Edits to an antibody Fv directed at ferrous iron transport protein A

The target was ferrous iron transport protein A from Eubacteriales, or possibly one domain of it. Its site combined a helical surface, carrying both hydrophobic and basic side chains, with neighbouring strands.

Target sequence: MPLFKAKPGYTGHIKAVSGNEKIRKFLFTLGCSEGEEITLISILANNYIISVKESRYAIDGKMAKAIEIA

Starting Fv: VH: EVQLVQSGAEVKKPGSSVKVSCKASGGIFEDYTISWVRQAPGQGLEWMGVIIILIDTTNYAQKFQGRVTITADESTSTAYMELSSLRSEDTAVYYCARGPINRGEGAFLYWGQGTLVTVSS VL: NFMLTQPHSVSESPGKTVTISCTRSSGSIESKLLQWYQQRPGSAPTTVIYEGSNRASGVPDRFSGSIDSSSNSASLTISGLKTEDEADYYCQSYDLSLRSAVFGGGTKLTVL

All structures were predicted, and every effect on binding was judged from a model's assessment of the interface, with nothing measured. Heavy and light chain residues carry the prefixes H: and L:, and target residues have none. Numbering is sequential along each chain and follows no antibody scheme.

In the starting model, heavy chain loops covered F26, with acidic residues paired to K22 and K25, while the light chain met the strands around N47 and R56. Each design was made from, and compared with, the best one so far, called the parent sequence.

Design 1 combined H:G104->Q in CDR-H3 with L:S97->V and L:R99->H in CDR-L3, and was predicted to bind worse. The glutamine lay against S55, R56 and Y57, where glycine had only grazed R56. The valine added contact with L44, and both light chain positions kept their hydrogen bonds to N47. These contacts did not explain the decline.

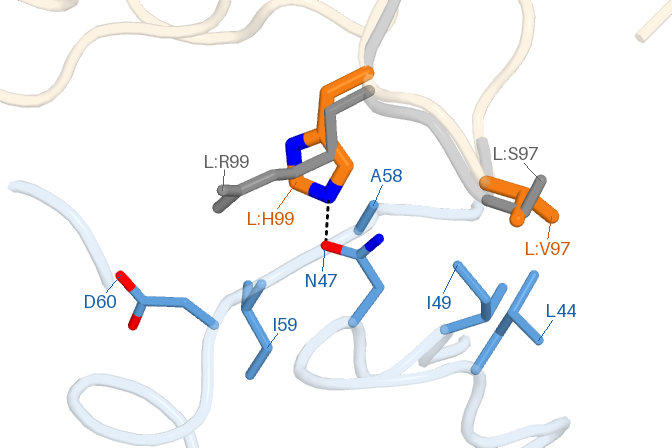
L:R99->H and L:S97->V near L44, N47 and A58, with old side chains in gray, new ones in orange and target residues in blue. Only one of the repeated predictions is pictured each time, with dashes for its possible hydrogen bonds; a bond that most other predictions lack is treated as absent in the text.

Design 2, with H:I28->T and H:E30->D in CDR-H1 and L:L33->E in CDR-L1, outperformed the parent sequence in silico. Neither residue at H:28 made steady target contact, and the shorter H:D30 gave up a salt bridge to K25. L:E33 formed a salt bridge with R56, which the leucine had not engaged, while L:E30 went from an ion pair with R56 to simple packing. H:E105 also gained a hydrogen bond to Y57. The new charge pair was a plausible cause, although this design alone could not separate the edits. All three were carried forward.

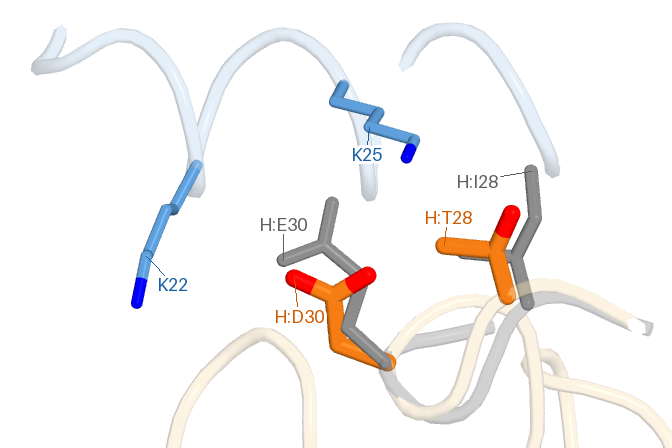
H:E30->D and H:I28->T, shown with K22 and K25.

Design 3 made the reversion L:E33->L and was a poorer predicted binder. Position L:33 lost its hold on R56, and the return of the L:E30 salt bridge did not compensate. Because both heavy chain edits remained, this comparison isolated a benefit of glutamate over leucine, and L:E33 was retained.

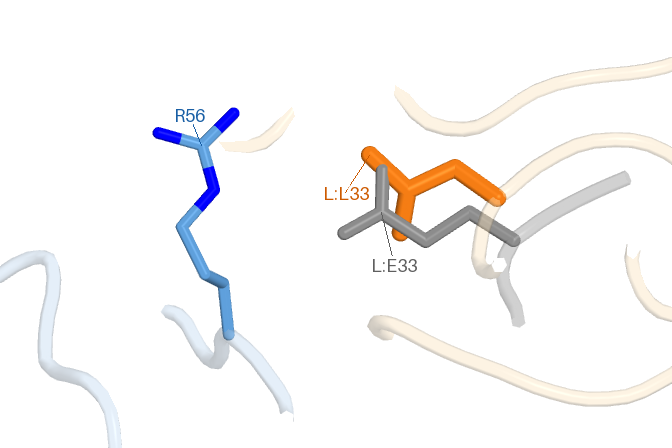
L:E33->L beside R56.

In design 4, H:I55->V, H:E105->D and L:E33->N together were expected to reduce affinity. Valine in CDR-H2 still rested on F26 and M63. The shorter aspartate in CDR-H3 lost the hydrogen bonds to S55 and Y57, and the neutral asparagine lost the salt bridge to R56. Either polar loss could have contributed.

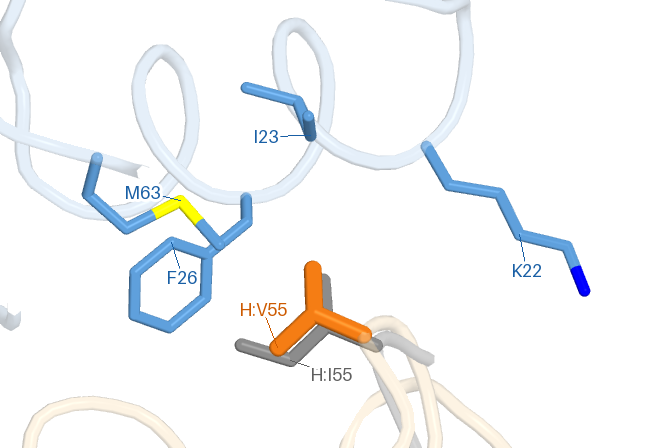
H:I55->V among K22, I23, F26 and M63.

Design 5 carried L:E33->F and was about level with the parent sequence by the score. The ring packed against R56 in place of the salt bridge, and L:E30 paired with that arginine again. Aromatic rings can interact favorably with arginine, so direct engagement of R56 may have been what glutamate and phenylalanine offered and leucine and asparagine lacked. The edit was not adopted.

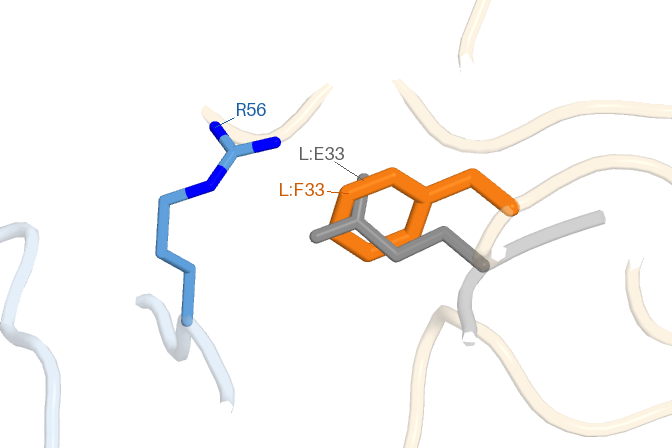
L:E33->F beside R56.

Design 6 introduced H:L54->F, L:S28->E and L:R99->K, and was predicted to bind far worse. In the parent sequence, H:L54 of CDR-H2 sat against K22, K25 and F26, and L:S28 lightly brushed R56. L:R99 hydrogen bonded to N47 and the backbone of N46 and I59, a network that lysine would be less able to support despite its equal charge. The variant could not be placed reliably on the target, so its contacts were unknown.

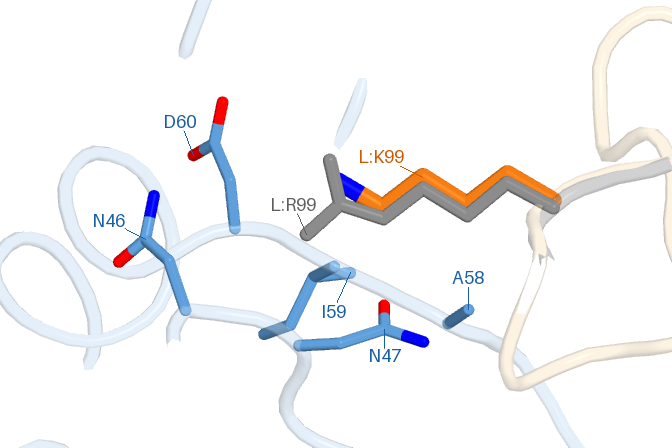
L:R99->K with N46, N47, I59 and D60.

With H:E105->F, L:K32->Y and L:R99->E, design 7 was greatly inferior by the score. The edits replaced two hydrogen bond partners of S55 with aromatic residues and reversed the charge at L:99, next to D60. Repulsion from that aspartate was conceivable, but no dependable model of the complex emerged and no single edit could be blamed.

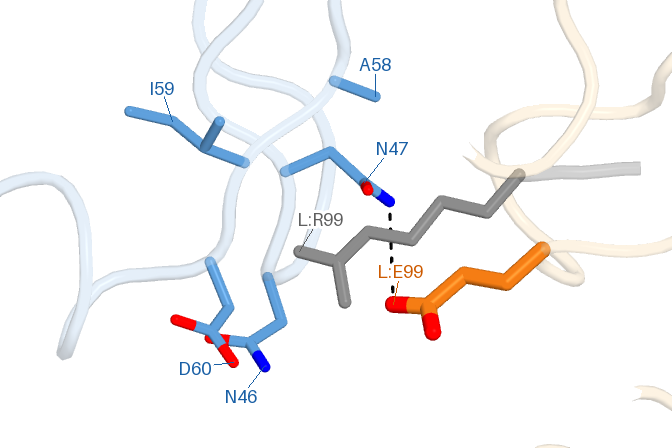
L:R99->E with N46, N47, I59 and D60.

Design 8 comprised H:D31->E, L:L96->Q and L:R99->Y, and underperformed by a wide margin in silico. H:E31 preserved the salt bridge to K25. In CDR-L3, leucine had covered I49, R56, Y57 and A58, whereas the polar glutamine only skimmed that surface, and tyrosine exchanged the arginine's hydrogen bonds for a glancing contact with F26. The Fv shifted on the target, suggesting that these CDR-L3 residues had helped to anchor it.

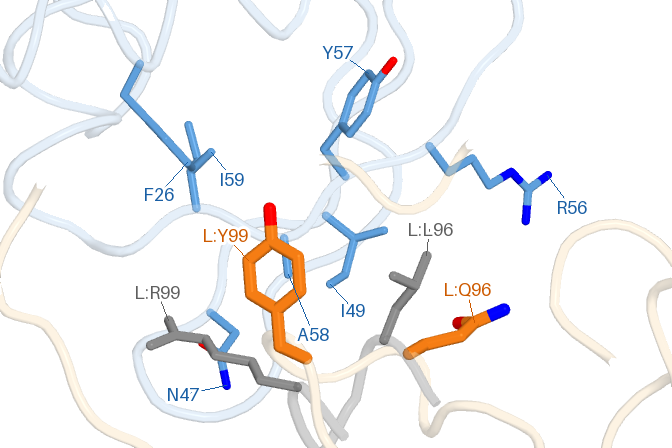
L:L96->Q and L:R99->Y with F26, N47, I49 and R56 to I59.

The single edit of design 9, H:T58->A in CDR-H2, left predicted binding essentially unchanged. Neither side chain contacted the target steadily, and the accompanying loss of L:E30 packing against R56 had no evident cost. The parent sequence kept its threonine.

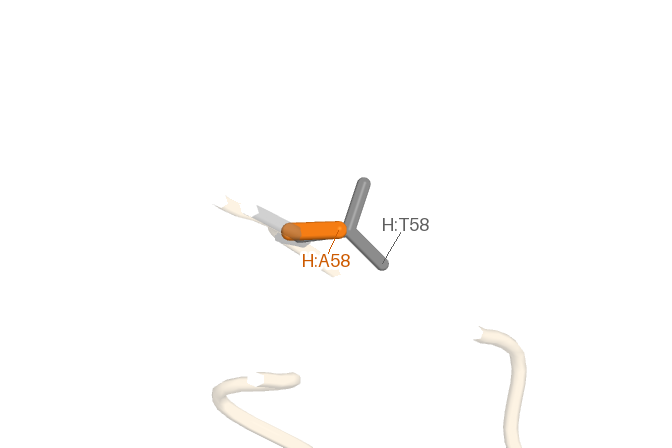
H:T58->A, with no target residue near enough to be drawn.

Design 10, H:L54->E, was a much poorer predicted binder, and its position on the target was uncertain. An acid might have seemed a natural partner for K22 and K25. However, lysine has a long hydrocarbon stem, and the leucine had probably used those stems and the F26 ring as one nonpolar surface.

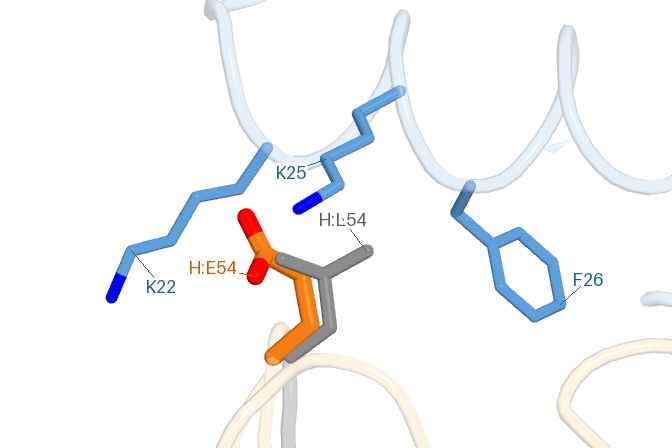
H:L54->E, overlaid on the parent sequence's pose, with K22, K25 and F26.

In design 11, H:L54->I, L:E33->V and L:L96->G were expected to reduce affinity sharply. No trustworthy arrangement of the complex was obtained. Valine removed the charge that paired with R56, glycine removed the side chain lying across the strands, and isoleucine changed the branching next to F26. Whether isoleucine alone would have been tolerated remained open.

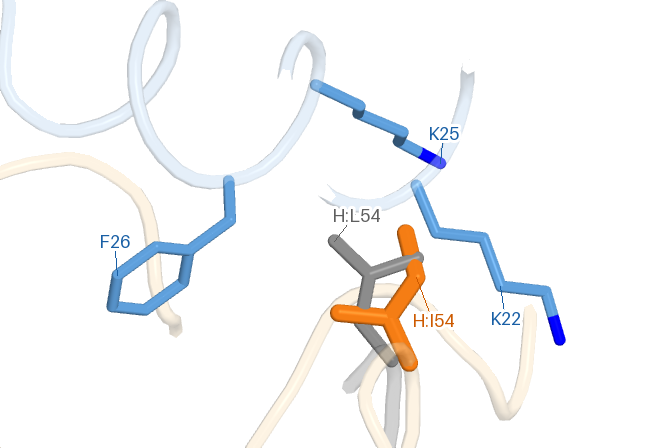
H:L54->I, overlaid on the parent sequence's pose, with K22, K25 and F26.

Design 12 made the edit H:L54->N and underperformed severely in silico, with no well-defined binding mode. Asparagine is close to leucine in size and is uncharged, which suggested that polarity alone was enough to spoil the packing against K22, K25 and F26.

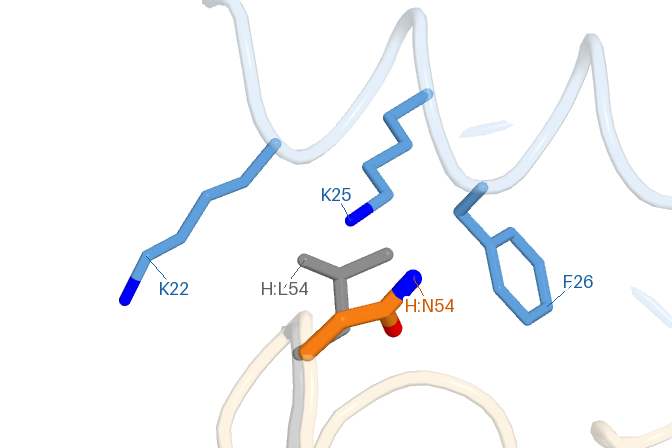
H:L54->N beside K22, K25 and F26.

With L:R99->I, design 13 was predicted to bind worse. Isoleucine still lay against N47 and reached A58, but its side chain could not make the arginine's hydrogen bonds to N47 and the target backbone. Nonpolar contact appeared to be an incomplete substitute here.

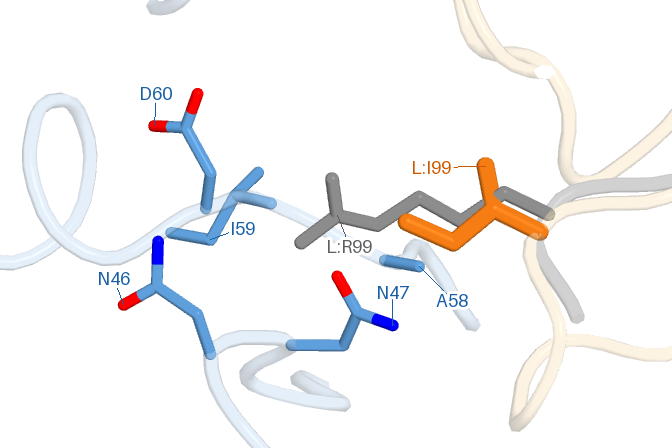
L:R99->I with N46, N47 and A58 to D60.

Design 14, H:L54->D, was far inferior by the score. The model could not settle on a placement, so no new contacts could be assigned. As with glutamate and asparagine, the likely cost was the loss of leucine's hydrophobic fit against F26 and the lysines.

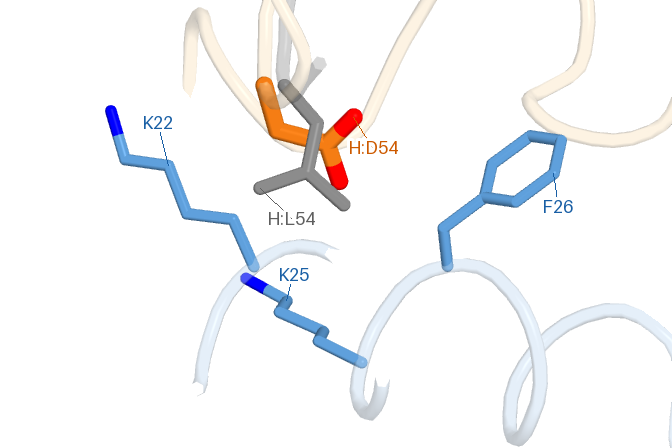
H:L54->D, overlaid on the parent sequence's pose, with K22, K25 and F26.

Design 15 placed H:N102->W in CDR-H3 and was a poorer predicted binder. Tryptophan contacted L30 and Y57 of the target, as asparagine had, while nearby H:E105 lost its hydrogen bond and packing with Y57. The larger ring gained no new partner and may have crowded the loop.

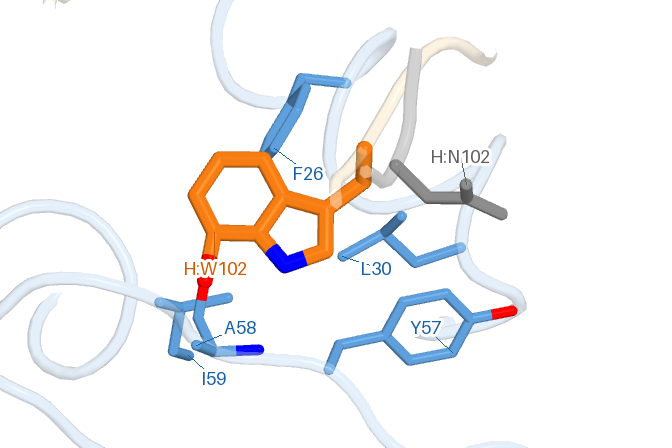
H:N102->W with target residues F26, L30 and Y57.

Design 16 joined H:N102->W to L:E30->S and L:S97->F, and was predicted to bind much worse. The tryptophan now made only marginal contacts, and serine lost the glutamate's packing against R56. Phenylalanine kept the backbone hydrogen bond to N47 and reached L44 and I49, but L:K32 lost its bond to S55 and L:L96 its contact with A58. One or both light chain edits seemed to add to the cost of tryptophan.

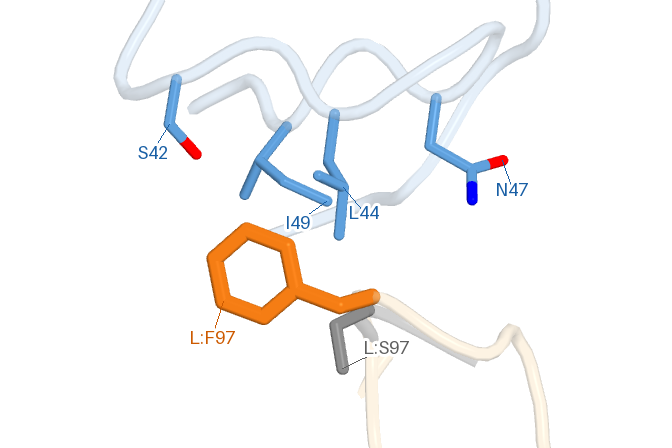
L:S97->F with S42, L44, N47 and I49.

In design 17, H:A107->T in CDR-H3 was expected to enhance affinity. Neither residue made steady contact with the target, so the effect was presumably indirect, perhaps through loop shape. H:N102 moved its packing from Y57 to T29, and L:R99 gained packing and a backbone hydrogen bond at A58, while H:E105 lost its bonds to S55 and Y57. This mixed exchange did not clearly explain the gain. The edit entered the parent sequence.

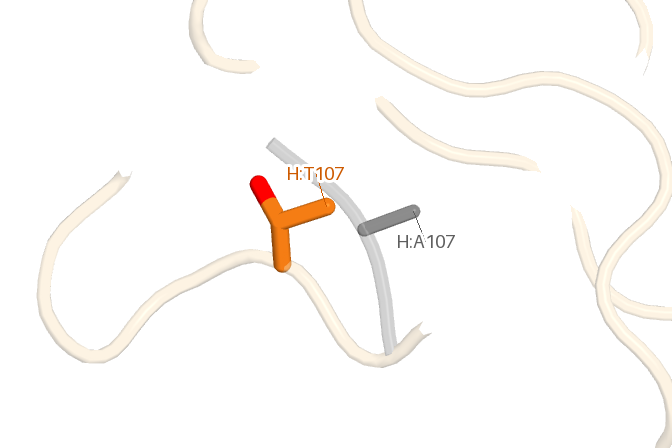
H:A107->T, with no target residue near enough to be drawn.

Design 18 combined H:T57->I, H:I101->E and H:N102->H, and underperformed heavily in silico. Position H:57 stayed at the fringe, near D60. H:I101 had packed against F26 and T29, and H:N102 had touched T29 and made a backbone hydrogen bond to Y57, but their replacements only grazed T29. The H:E74 salt bridge to K22 and the L:L96 hydrogen bond to N47 also disappeared. Replacing a hydrophobic partner of F26 with an acid was a likely contributor, though it was not tested alone.

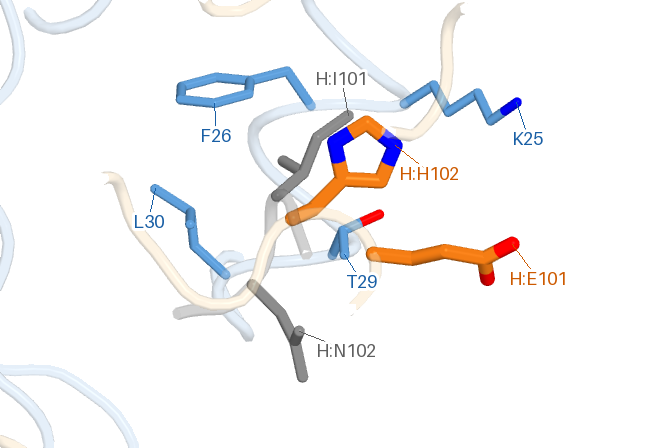
H:N102->H and H:I101->E with target residues K25, F26, T29 and L30.

The best overall was design 17, which carried H:I28->T, H:E30->D, H:A107->T and L:L33->E. It was a far better predicted binder than the starting Fv, and its interface was modelled with confidence.

Final Fv: VH: EVQLVQSGAEVKKPGSSVKVSCKASGGTFDDYTISWVRQAPGQGLEWMGVIIILIDTTNYAQKFQGRVTITADESTSTAYMELSSLRSEDTAVYYCARGPINRGEGTFLYWGQGTLVTVSS VL: NFMLTQPHSVSESPGKTVTISCTRSSGSIESKELQWYQQRPGSAPTTVIYEGSNRASGVPDRFSGSIDSSSNSASLTISGLKTEDEADYYCQSYDLSLRSAVFGGGTKLTVL

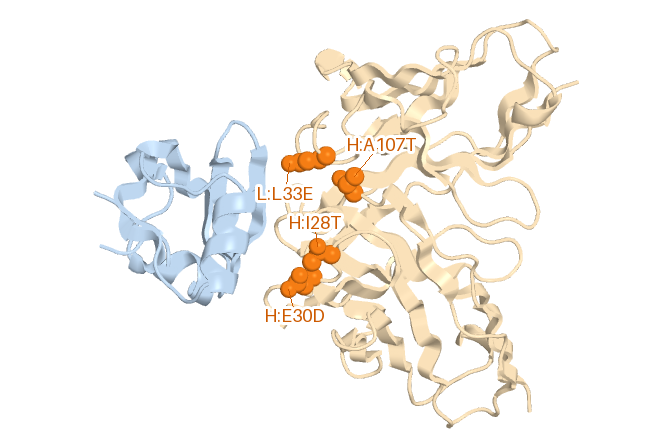
The whole final complex, with the target in pale blue, the Fv in pale orange and side chains that differ from the start as orange spheres.

On the helical side of the target, the predictions favored aliphatic side chains around F26, supplied by H:I52, H:L54, H:I55 and H:I101, with the clearest evidence for leucine at H:54. Acids sat at the rim of this patch, where H:D31 and the framework residue H:E74 paired with K25 and K22. On the strands, the predictions favored leucine at L:96, a hydrogen-bonding arginine at L:99, and a side chain at L:33 that engaged R56, either glutamate or phenylalanine. L:K32 and the backbone of L:S97 added hydrogen bonds to S55 and N47. In CDR-H3, asparagine was preferred at H:102 and threonine at H:107.

The changes to avoid, according to the predictions, were polar or acidic residues at H:54, tryptophan at H:102 and loss of the arginine at L:99. Replacing L:L96 or H:I101 also looked unfavorable, although both were changed only alongside other edits.